Recognition of an mRNA interferase by an antibody Fv

The target, an mRNA interferase: MNEIFVRGNIYLANLNPSRGAEVGKVRPVLVIQSNKLNEINYSTVNILPLTTALMNDEFLRLRVVKRNKLSHDSDVLCTQFRALDIGKFTSSAIATLNADEMQQIEQKIEWILGFND

The starting Fv: VH: EVQLVESGGGLVQPGGSLRLSCAASGFTLGDYDMNWVRQAPGKGLEWVGEIEVYGDIITTHYAESVKGRFTISRDDSKNSLYLQMNSLKTEDTAVYYCARNVGIKTSGGHNYYYFDPWGQGTTVTVSS VL: DIVMTQTPLSLSVTPGQPASISCKSSQSVSEFSEFDRLNWVLQKPGQSPQRLIYEVSNRASGVPDRFSGSGSGTDFTLKISRVEAEDVGVYYCMQIRWHSTFGQGTKLEIK

Modelled complex:
Amino acid sequence: MNEIFVRGNIYLANLNPSRGAEVGKVRPVLVIQSNKLNEINYSTVNILPLTTALMNDEFLRLRVVKRNKLSHDSDVLCTQFRALDIGKFTSSAIATLNADEMQQIEQKIEWILGFND
Amino acid sequence: EVQLVESGGGLVQPGGSLRLSCAASGFTLGDYDMNWVRQAPGKGLEWVGEIEVYGDIITTHYAESVKGRFTISRDDSKNSLYLQMNSLKTEDTAVYYCARNVGIKTSGGHNYYYFDPWGQGTTVTVSS
Amino acid sequence: DIVMTQTPLSLSVTPGQPASISCKSSQSVSEFSEFDRLNWVLQKPGQSPQRLIYEVSNRASGVPDRFSGSGSGTDFTLKISRVEAEDVGVYYCMQIRWHSTFGQGTKLEIK
């Protein structure tokens, strides 16, 4: 059963290859791609991973305080874009970023990708 | 089939350094979180630290008793995990194990996790 | 850190009799309000630790059905319905919800 992914939602996913039934630890990831891609059930989903190894970095990270099923304060790693196969997702949405948080993510992405250079 | 083998233990003086190795076979070490666990003579198991893998991102975490003195690293070309131990103290005397944190998929989309395999251990003695 | 507290720390059991070990955590080890990240590990004399029970109640491959685990949240129990000589060793509960921590261990001996 395919999950309908929503931009701005956080899910759990396995970011590493699996070995049969054995898997690495799942991690929170933020879906960053357009909902137009989510609506067509595209086979990969563009994400940014979250980490609990917190570091103050106003340019490359966004702090997300714990909420809903996201059990620990986390940093969104804005430089770590990754296209992830939909089969790697292991949960429904566990948390959501608000509009202000998403705007901050978008501004960091623009800076990281050099859109204003 | 999956196996971990530690090496590099020995006798070292307080203040000294030692590097432990953990060689993996039967699986790709870099795909999993890896842990160091130690056991002082006659004592219980104590978690030392972990190296976490988020795709291409690697982070480490340490027990407070070793933070700043121990460093976990890996070498993917050798499929090996390392523990660099500096400023050793007599209380660091222990058998050191490496262990893989592995999940088994469930039907609900969540995984169960446990340490498997464990290595055989390597002994570190810190004594003057 | 999540502190894991085991009781008792030592058991001396007549073969064929039951044994019970309690493990309590200083905070919940539940993830997603459903999955308790609580495992039991056995270290037999002279051996490396080995997994025994995972996710509270699931026996690892090769573990006899006389071993059972139960509990939730912060309060967990390992039971051996009939202790055999091969069961001697030290039993640890451990949590893997937030890093990893072990209980003090419970040494099981045959009297």

The site spans the target's loop from Leu15 to Val26, the strand residue Arg27, and patches around Thr51, His72 and Leu77. The heavy chain meets the long loop with hydrogen bonds and pairs charges with target Glu22 and Arg27, while the light chain rests against target Leu12, Lys69 and His72. Numbering is sequential along each chain, and binder residues are marked heavy or light. All structures and effects here come from computation, not experiment.

Step 1. In a word, the prediction for heavy G108Y and N111F with light F32E is worse. In the starting design, heavy Gly108 has no steady partner, heavy Asn111 touches target Val23, and light Phe32 lies against target Leu12 and Lys69. The variant cannot be placed reliably; a carboxylate may be a poor replacement for a ring beside leucine.

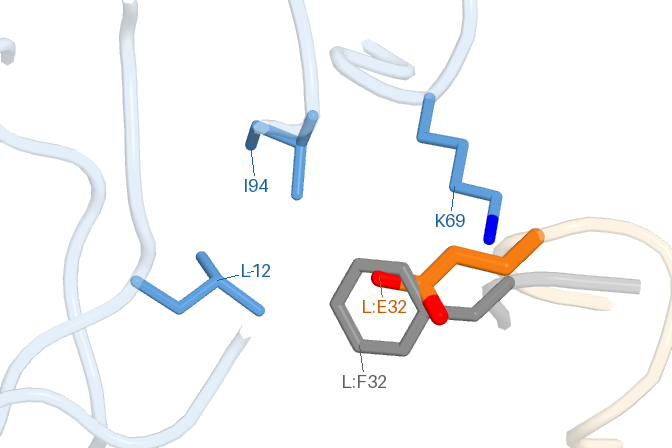
Light F32E, with the old side chain gray, the new one orange, and target Leu12, Lys69 and Ile94 blue. These views use one predicted model apiece and draw its polar contacts as dashes; only those that persist from model to model count as bonds in the text.

Step 2. With heavy I104L and Y113V and light F32L, the complex is expected to form less readily. Heavy Ile104 only grazes the long loop, but heavy Tyr113 lies along target Lys25 and hydrogen-bonds to the Val26 backbone. No dependable pose emerges, perhaps because aliphatic side chains cannot replace the broad aromatic surfaces.

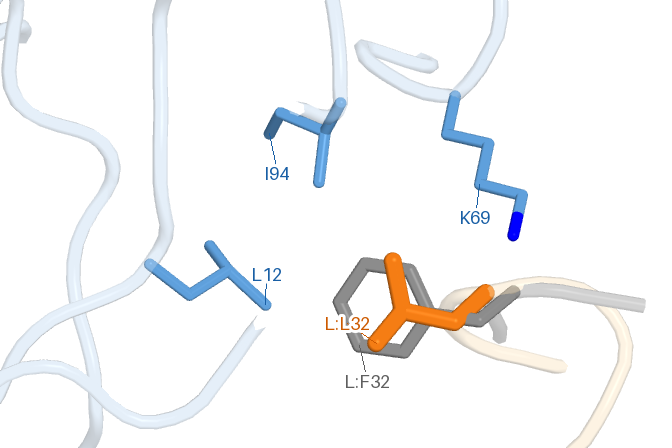
Light F32L beside target Leu12, Lys69 and Ile94.

Step 3. The heavy I104Y and Y113F mutant is predicted to bind less avidly than the current lead, still the starting design. Phenylalanine keeps the ring but lacks the hydroxyl that presumably bonds to target Val26. The pose is uncertain, and added bulk at heavy 104 could also be responsible.

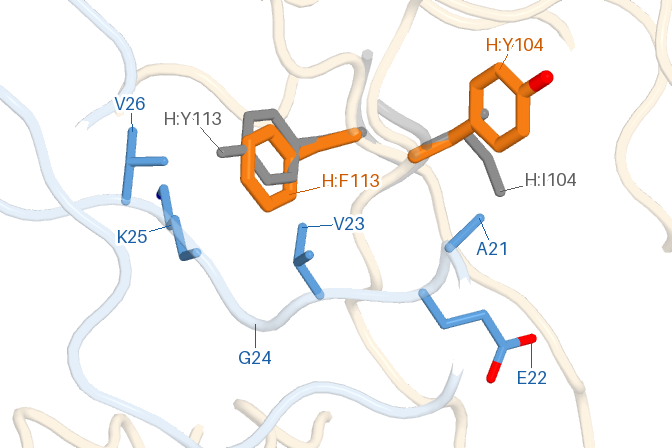
Heavy Y113F and I104Y with target Ala21 through Val26.

Step 4. If the binder takes on heavy V102L and I104W with light R97Y, its modelled engagement is impaired. Heavy Val102 sits against target Glu22, and light Arg97 skims target Ser71 and His72. The larger side chains may crowd the loop, though the variant's placement is unresolved.

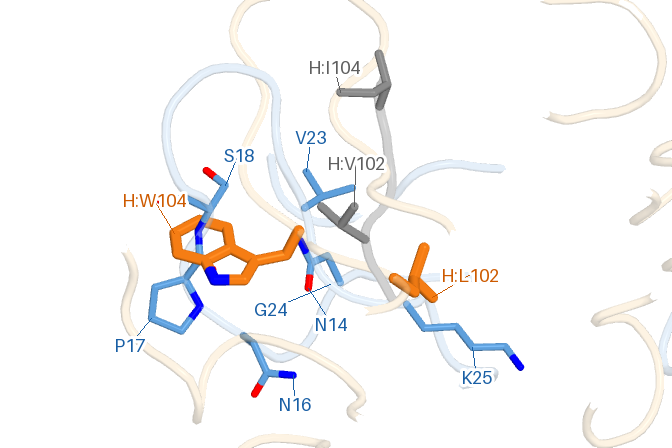
Heavy I104W and V102L, overlaid on the earlier pose, near target Asn16, Pro17 and Val23.

Step 5. With heavy G55F and Y113N and light R37S, the predicted grip is looser than before. Heavy Gly55 bonds through its backbone to target Asn16, while light Arg37 has no regular contact. Crowding at the glycine and loss of the tyrosine ring are plausible costs, but no trustworthy pose confirms them.

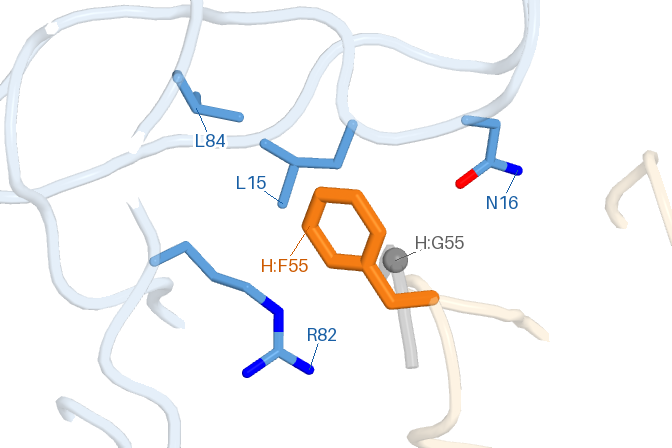
Heavy G55F among target Leu15, Asn16, Arg82 and Leu84.

Step 6. The variant with heavy I57S, R100Y and V102Y is classed by prediction as affinity-lowering. Tyrosine cannot reproduce the salt bridge from heavy Arg100 to target Glu22, and serine offers target Leu77 and Gln80 less surface than heavy Ile57 does. The new contacts are undetermined.

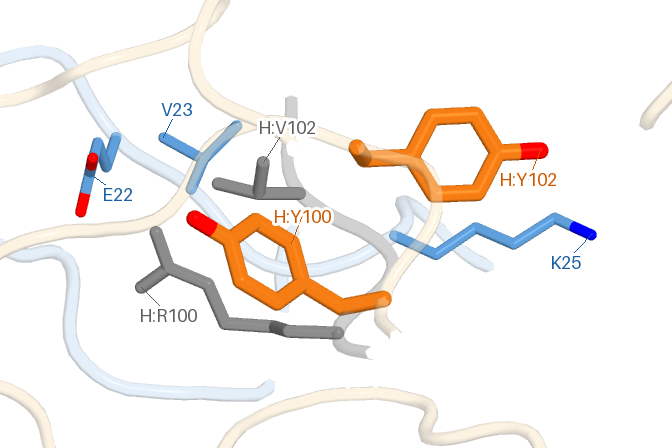
Heavy V102Y and R100Y, overlaid on the earlier pose, with target Glu22, Val23 and Lys25.

Step 7. In brief, the prediction for heavy D31N with light S30L is far better. Heavy Asn31 keeps the backbone hydrogen bond to target Asn16 and the contact with Pro17. Light Leu30 brushes target Ser71, where serine had no steady partner, and neighbouring light Glu31 gains a hydrogen bond to target His72. The light loop may be better seated, but neither substitution can be credited alone. This becomes the current lead.

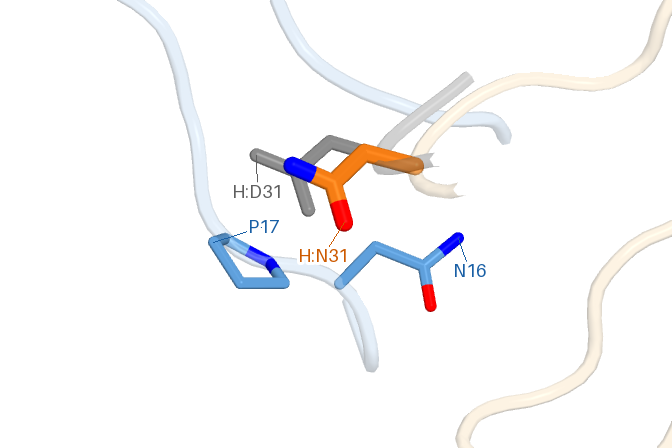
Heavy D31N beside target Asn16 and Pro17.

Step 8. With heavy V53L, Y54E and R100N, the complex is expected to form far less readily. In the lead, the heavy Val53 backbone bonds to target Arg27, and heavy Tyr54 covers target Arg27 and Thr51. The variant finds no clear pose, possibly because it loses both that ring and the charge pairing with target Glu22.

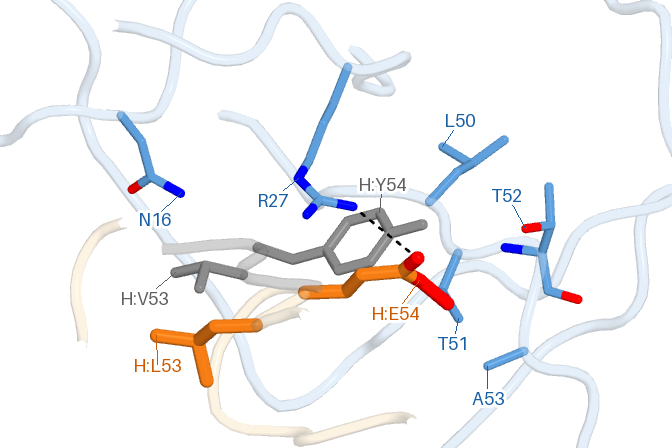
Heavy Y54E and V53L near target Asn16, Arg27 and Thr51.

Step 9. The heavy G103L and Y113N mutant is predicted to bind far less avidly than the current lead. Heavy Gly103 pairs backbone to backbone with target Val23, a close approach that leucine may obstruct. The ring against target Lys25 is also removed, and no reliable arrangement results.

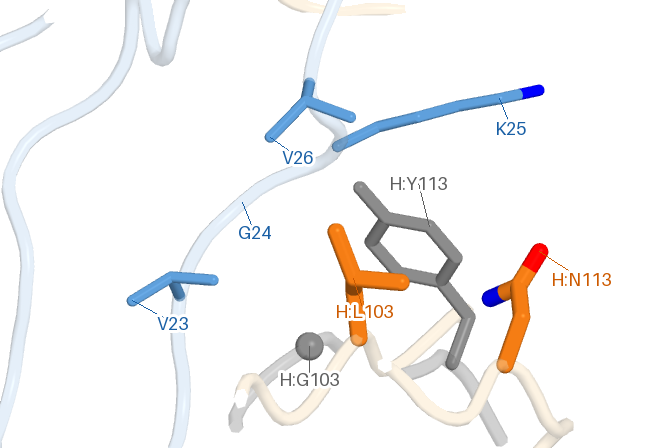
Heavy G103L and Y113N with target Val23 through Val26.

Step 10. If the binder takes on heavy G103A and light R97L, its modelled engagement is greatly impaired. Alanine keeps the backbone bond to target Val23 and adds packing there, but heavy Tyr32 loses target Gly24. Light Leu97 still touches target His72, without the backbone hydrogen bond that arginine makes in the lead. Either substitution may shift its loop unfavourably.

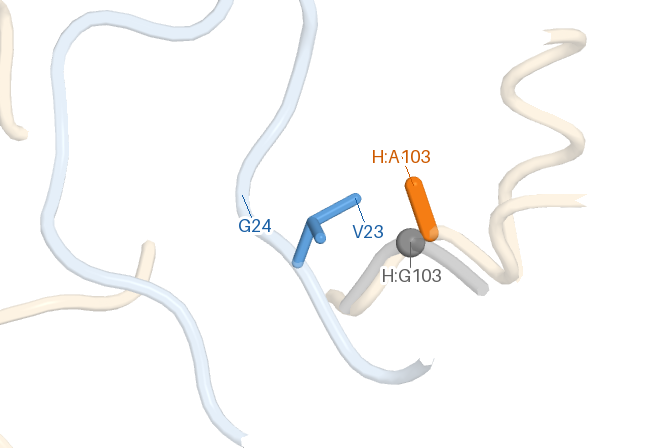
Heavy G103A beside target Val23 and Gly24.

Step 11. With heavy Y54I and light E31H and F32Q, the predicted grip is much looser. In the lead, light Glu31 bonds to target His72, and light Phe32 nestles among target Leu12, Pro28 and Ile94. Polar glutamine probably suits that hydrophobic patch poorly, although the pose is unsettled and the heavy Tyr54 ring is lost too.

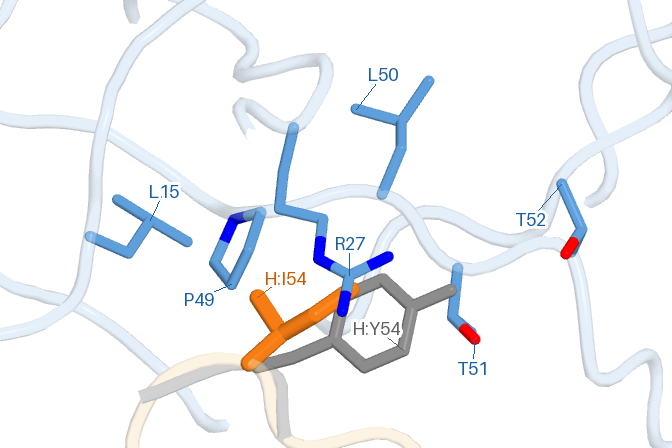
Heavy Y54I, overlaid on the earlier pose, near target Leu15, Arg27 and Thr51.

Step 12. The variant with heavy G55P, D56K and N111V is classed by prediction as affinity-enhancing. Heavy Val111 contacts target Val23 as well as Val26, a nonpolar match that may explain the gain. Heavy Lys56, like the aspartate, only skims target Gln80. Heavy positions 31 and 55 lose their hydrogen bonds to target Asn16, while heavy Tyr54 trades target Thr51 for Leu15. All three substitutions enter the current lead.

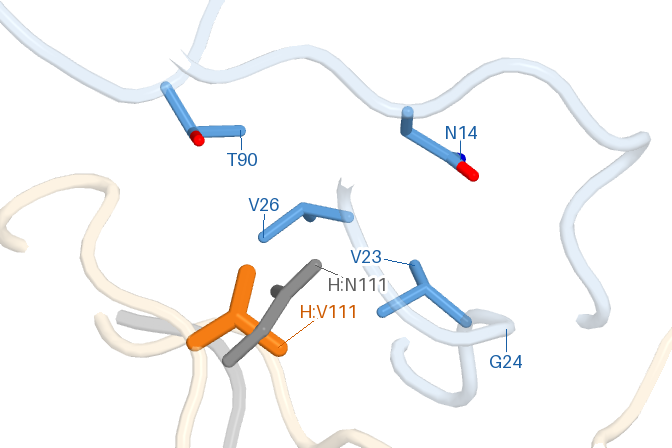
Heavy N111V near target Val23, Val26 and Thr90.

Step 13. Put shortly, the prediction for heavy G26A and I57R with light S33T is far worse. Heavy Ala26 retains the backbone bond to target Arg19, and light Thr33 stays against target Lys69. Heavy Arg57, however, loses target Leu77 and scarcely reaches Gln80, suggesting that lost hydrophobic packing is the main cost.

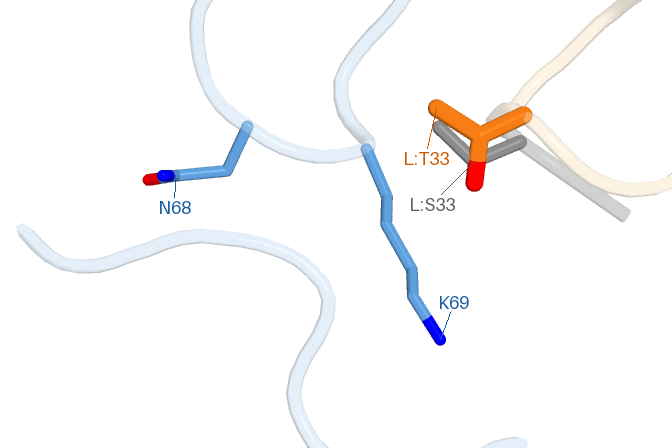
Light S33T beside target Asn68 and Lys69.

Step 14. With heavy N31D, Y54A and P55G, the complex is expected to form more readily. Heavy Asp31 still touches target Pro17. Heavy Ala54 keeps target Arg27 but gives up tyrosine's contacts with Leu15, Pro49, Leu50 and Leu77. The restored heavy Gly55 bonds through its backbone to target Leu15 and Asn16, and heavy Ile57 gains target Pro49. Smaller residues may let this loop approach more closely. The variant becomes the current lead.

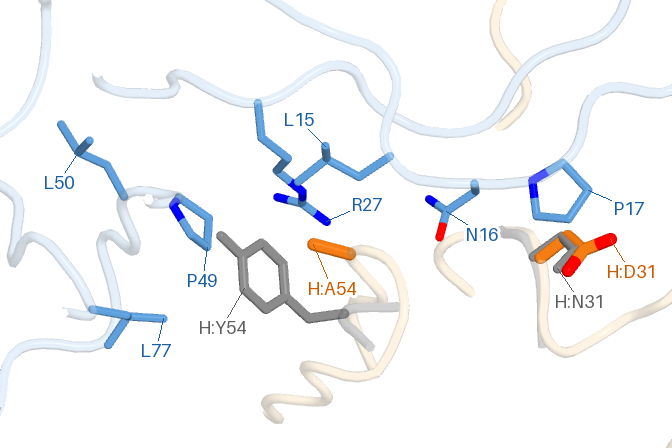
Heavy Y54A and N31D with target Leu15, Pro17, Arg27 and Pro49.

Step 15. The mutant with heavy D33K and Y113W and light R97L is predicted to bind far less avidly. Heavy Asp33 touches target Lys25 and forms a salt bridge with Arg27, so lysine would probably be repelled. The other substitutions may disturb hydrogen bonds to target Val26 and His72, but no credible pose separates these effects.

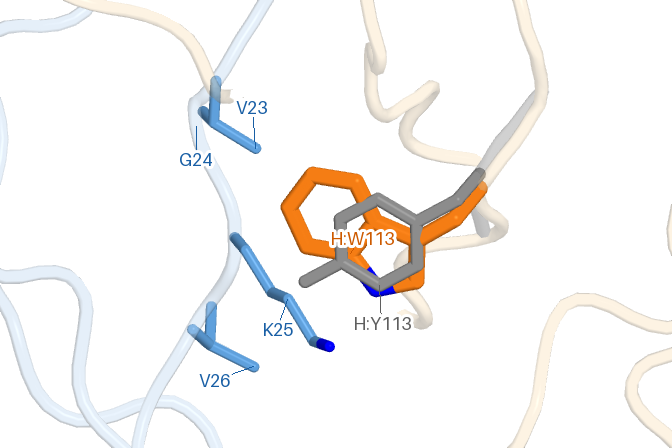
Heavy Y113W, overlaid on the earlier pose, with target Val23 through Val26.

The best design is that of step 14, predicted to bind far better than the start and differing from it by heavy Y54A, D56K and N111V and light S30L: VH: EVQLVESGGGLVQPGGSLRLSCAASGFTLGDYDMNWVRQAPGKGLEWVGEIEVAGKIITTHYAESVKGRFTISRDDSKNSLYLQMNSLKTEDTAVYYCARNVGIKTSGGHVYYYFDPWGQGTTVTVSS VL: DIVMTQTPLSLSVTPGQPASISCKSSQSVLEFSEFDRLNWVLQKPGQSPQRLIYEVSNRASGVPDRFSGSGSGTDFTLKISRVEAEDVGVYYCMQIRWHSTFGQGTKLEIK

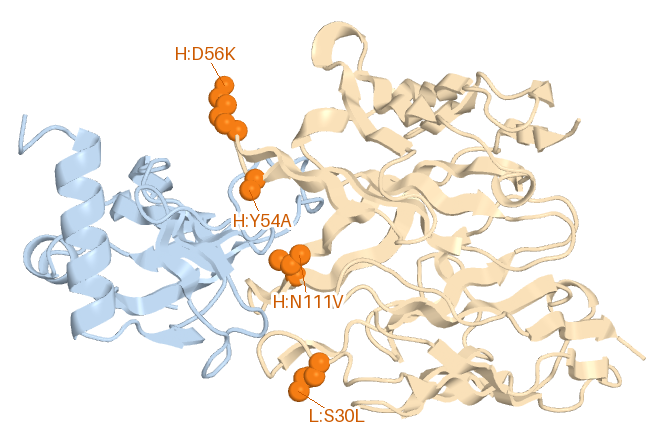
The final complex, with the target pale blue, the binder pale orange, and side chains that differ from the start as orange spheres.

The predictions favour complementary charges: acidic heavy Asp33 and Glu52 against target Lys25 and Arg27, and basic heavy Arg100 against target Glu22. They favour glycine at heavy 55 and 103, where the backbones pair, and a small heavy Ala54 in company with Gly55. Packing is carried by nonpolar heavy Ile57 and Val111 and by aromatic heavy Tyr113, light Phe32 and light Trp98, while light Glu31 and Arg97 hydrogen-bond to target His72.

Because the substitutions come in groups, preferences at single positions remain inferences. Within that limit, the predictions argue against breaking the salt bridges, replacing heavy Tyr113 or light Phe32, making heavy 57 polar, or adding bulk at heavy 102 to 104.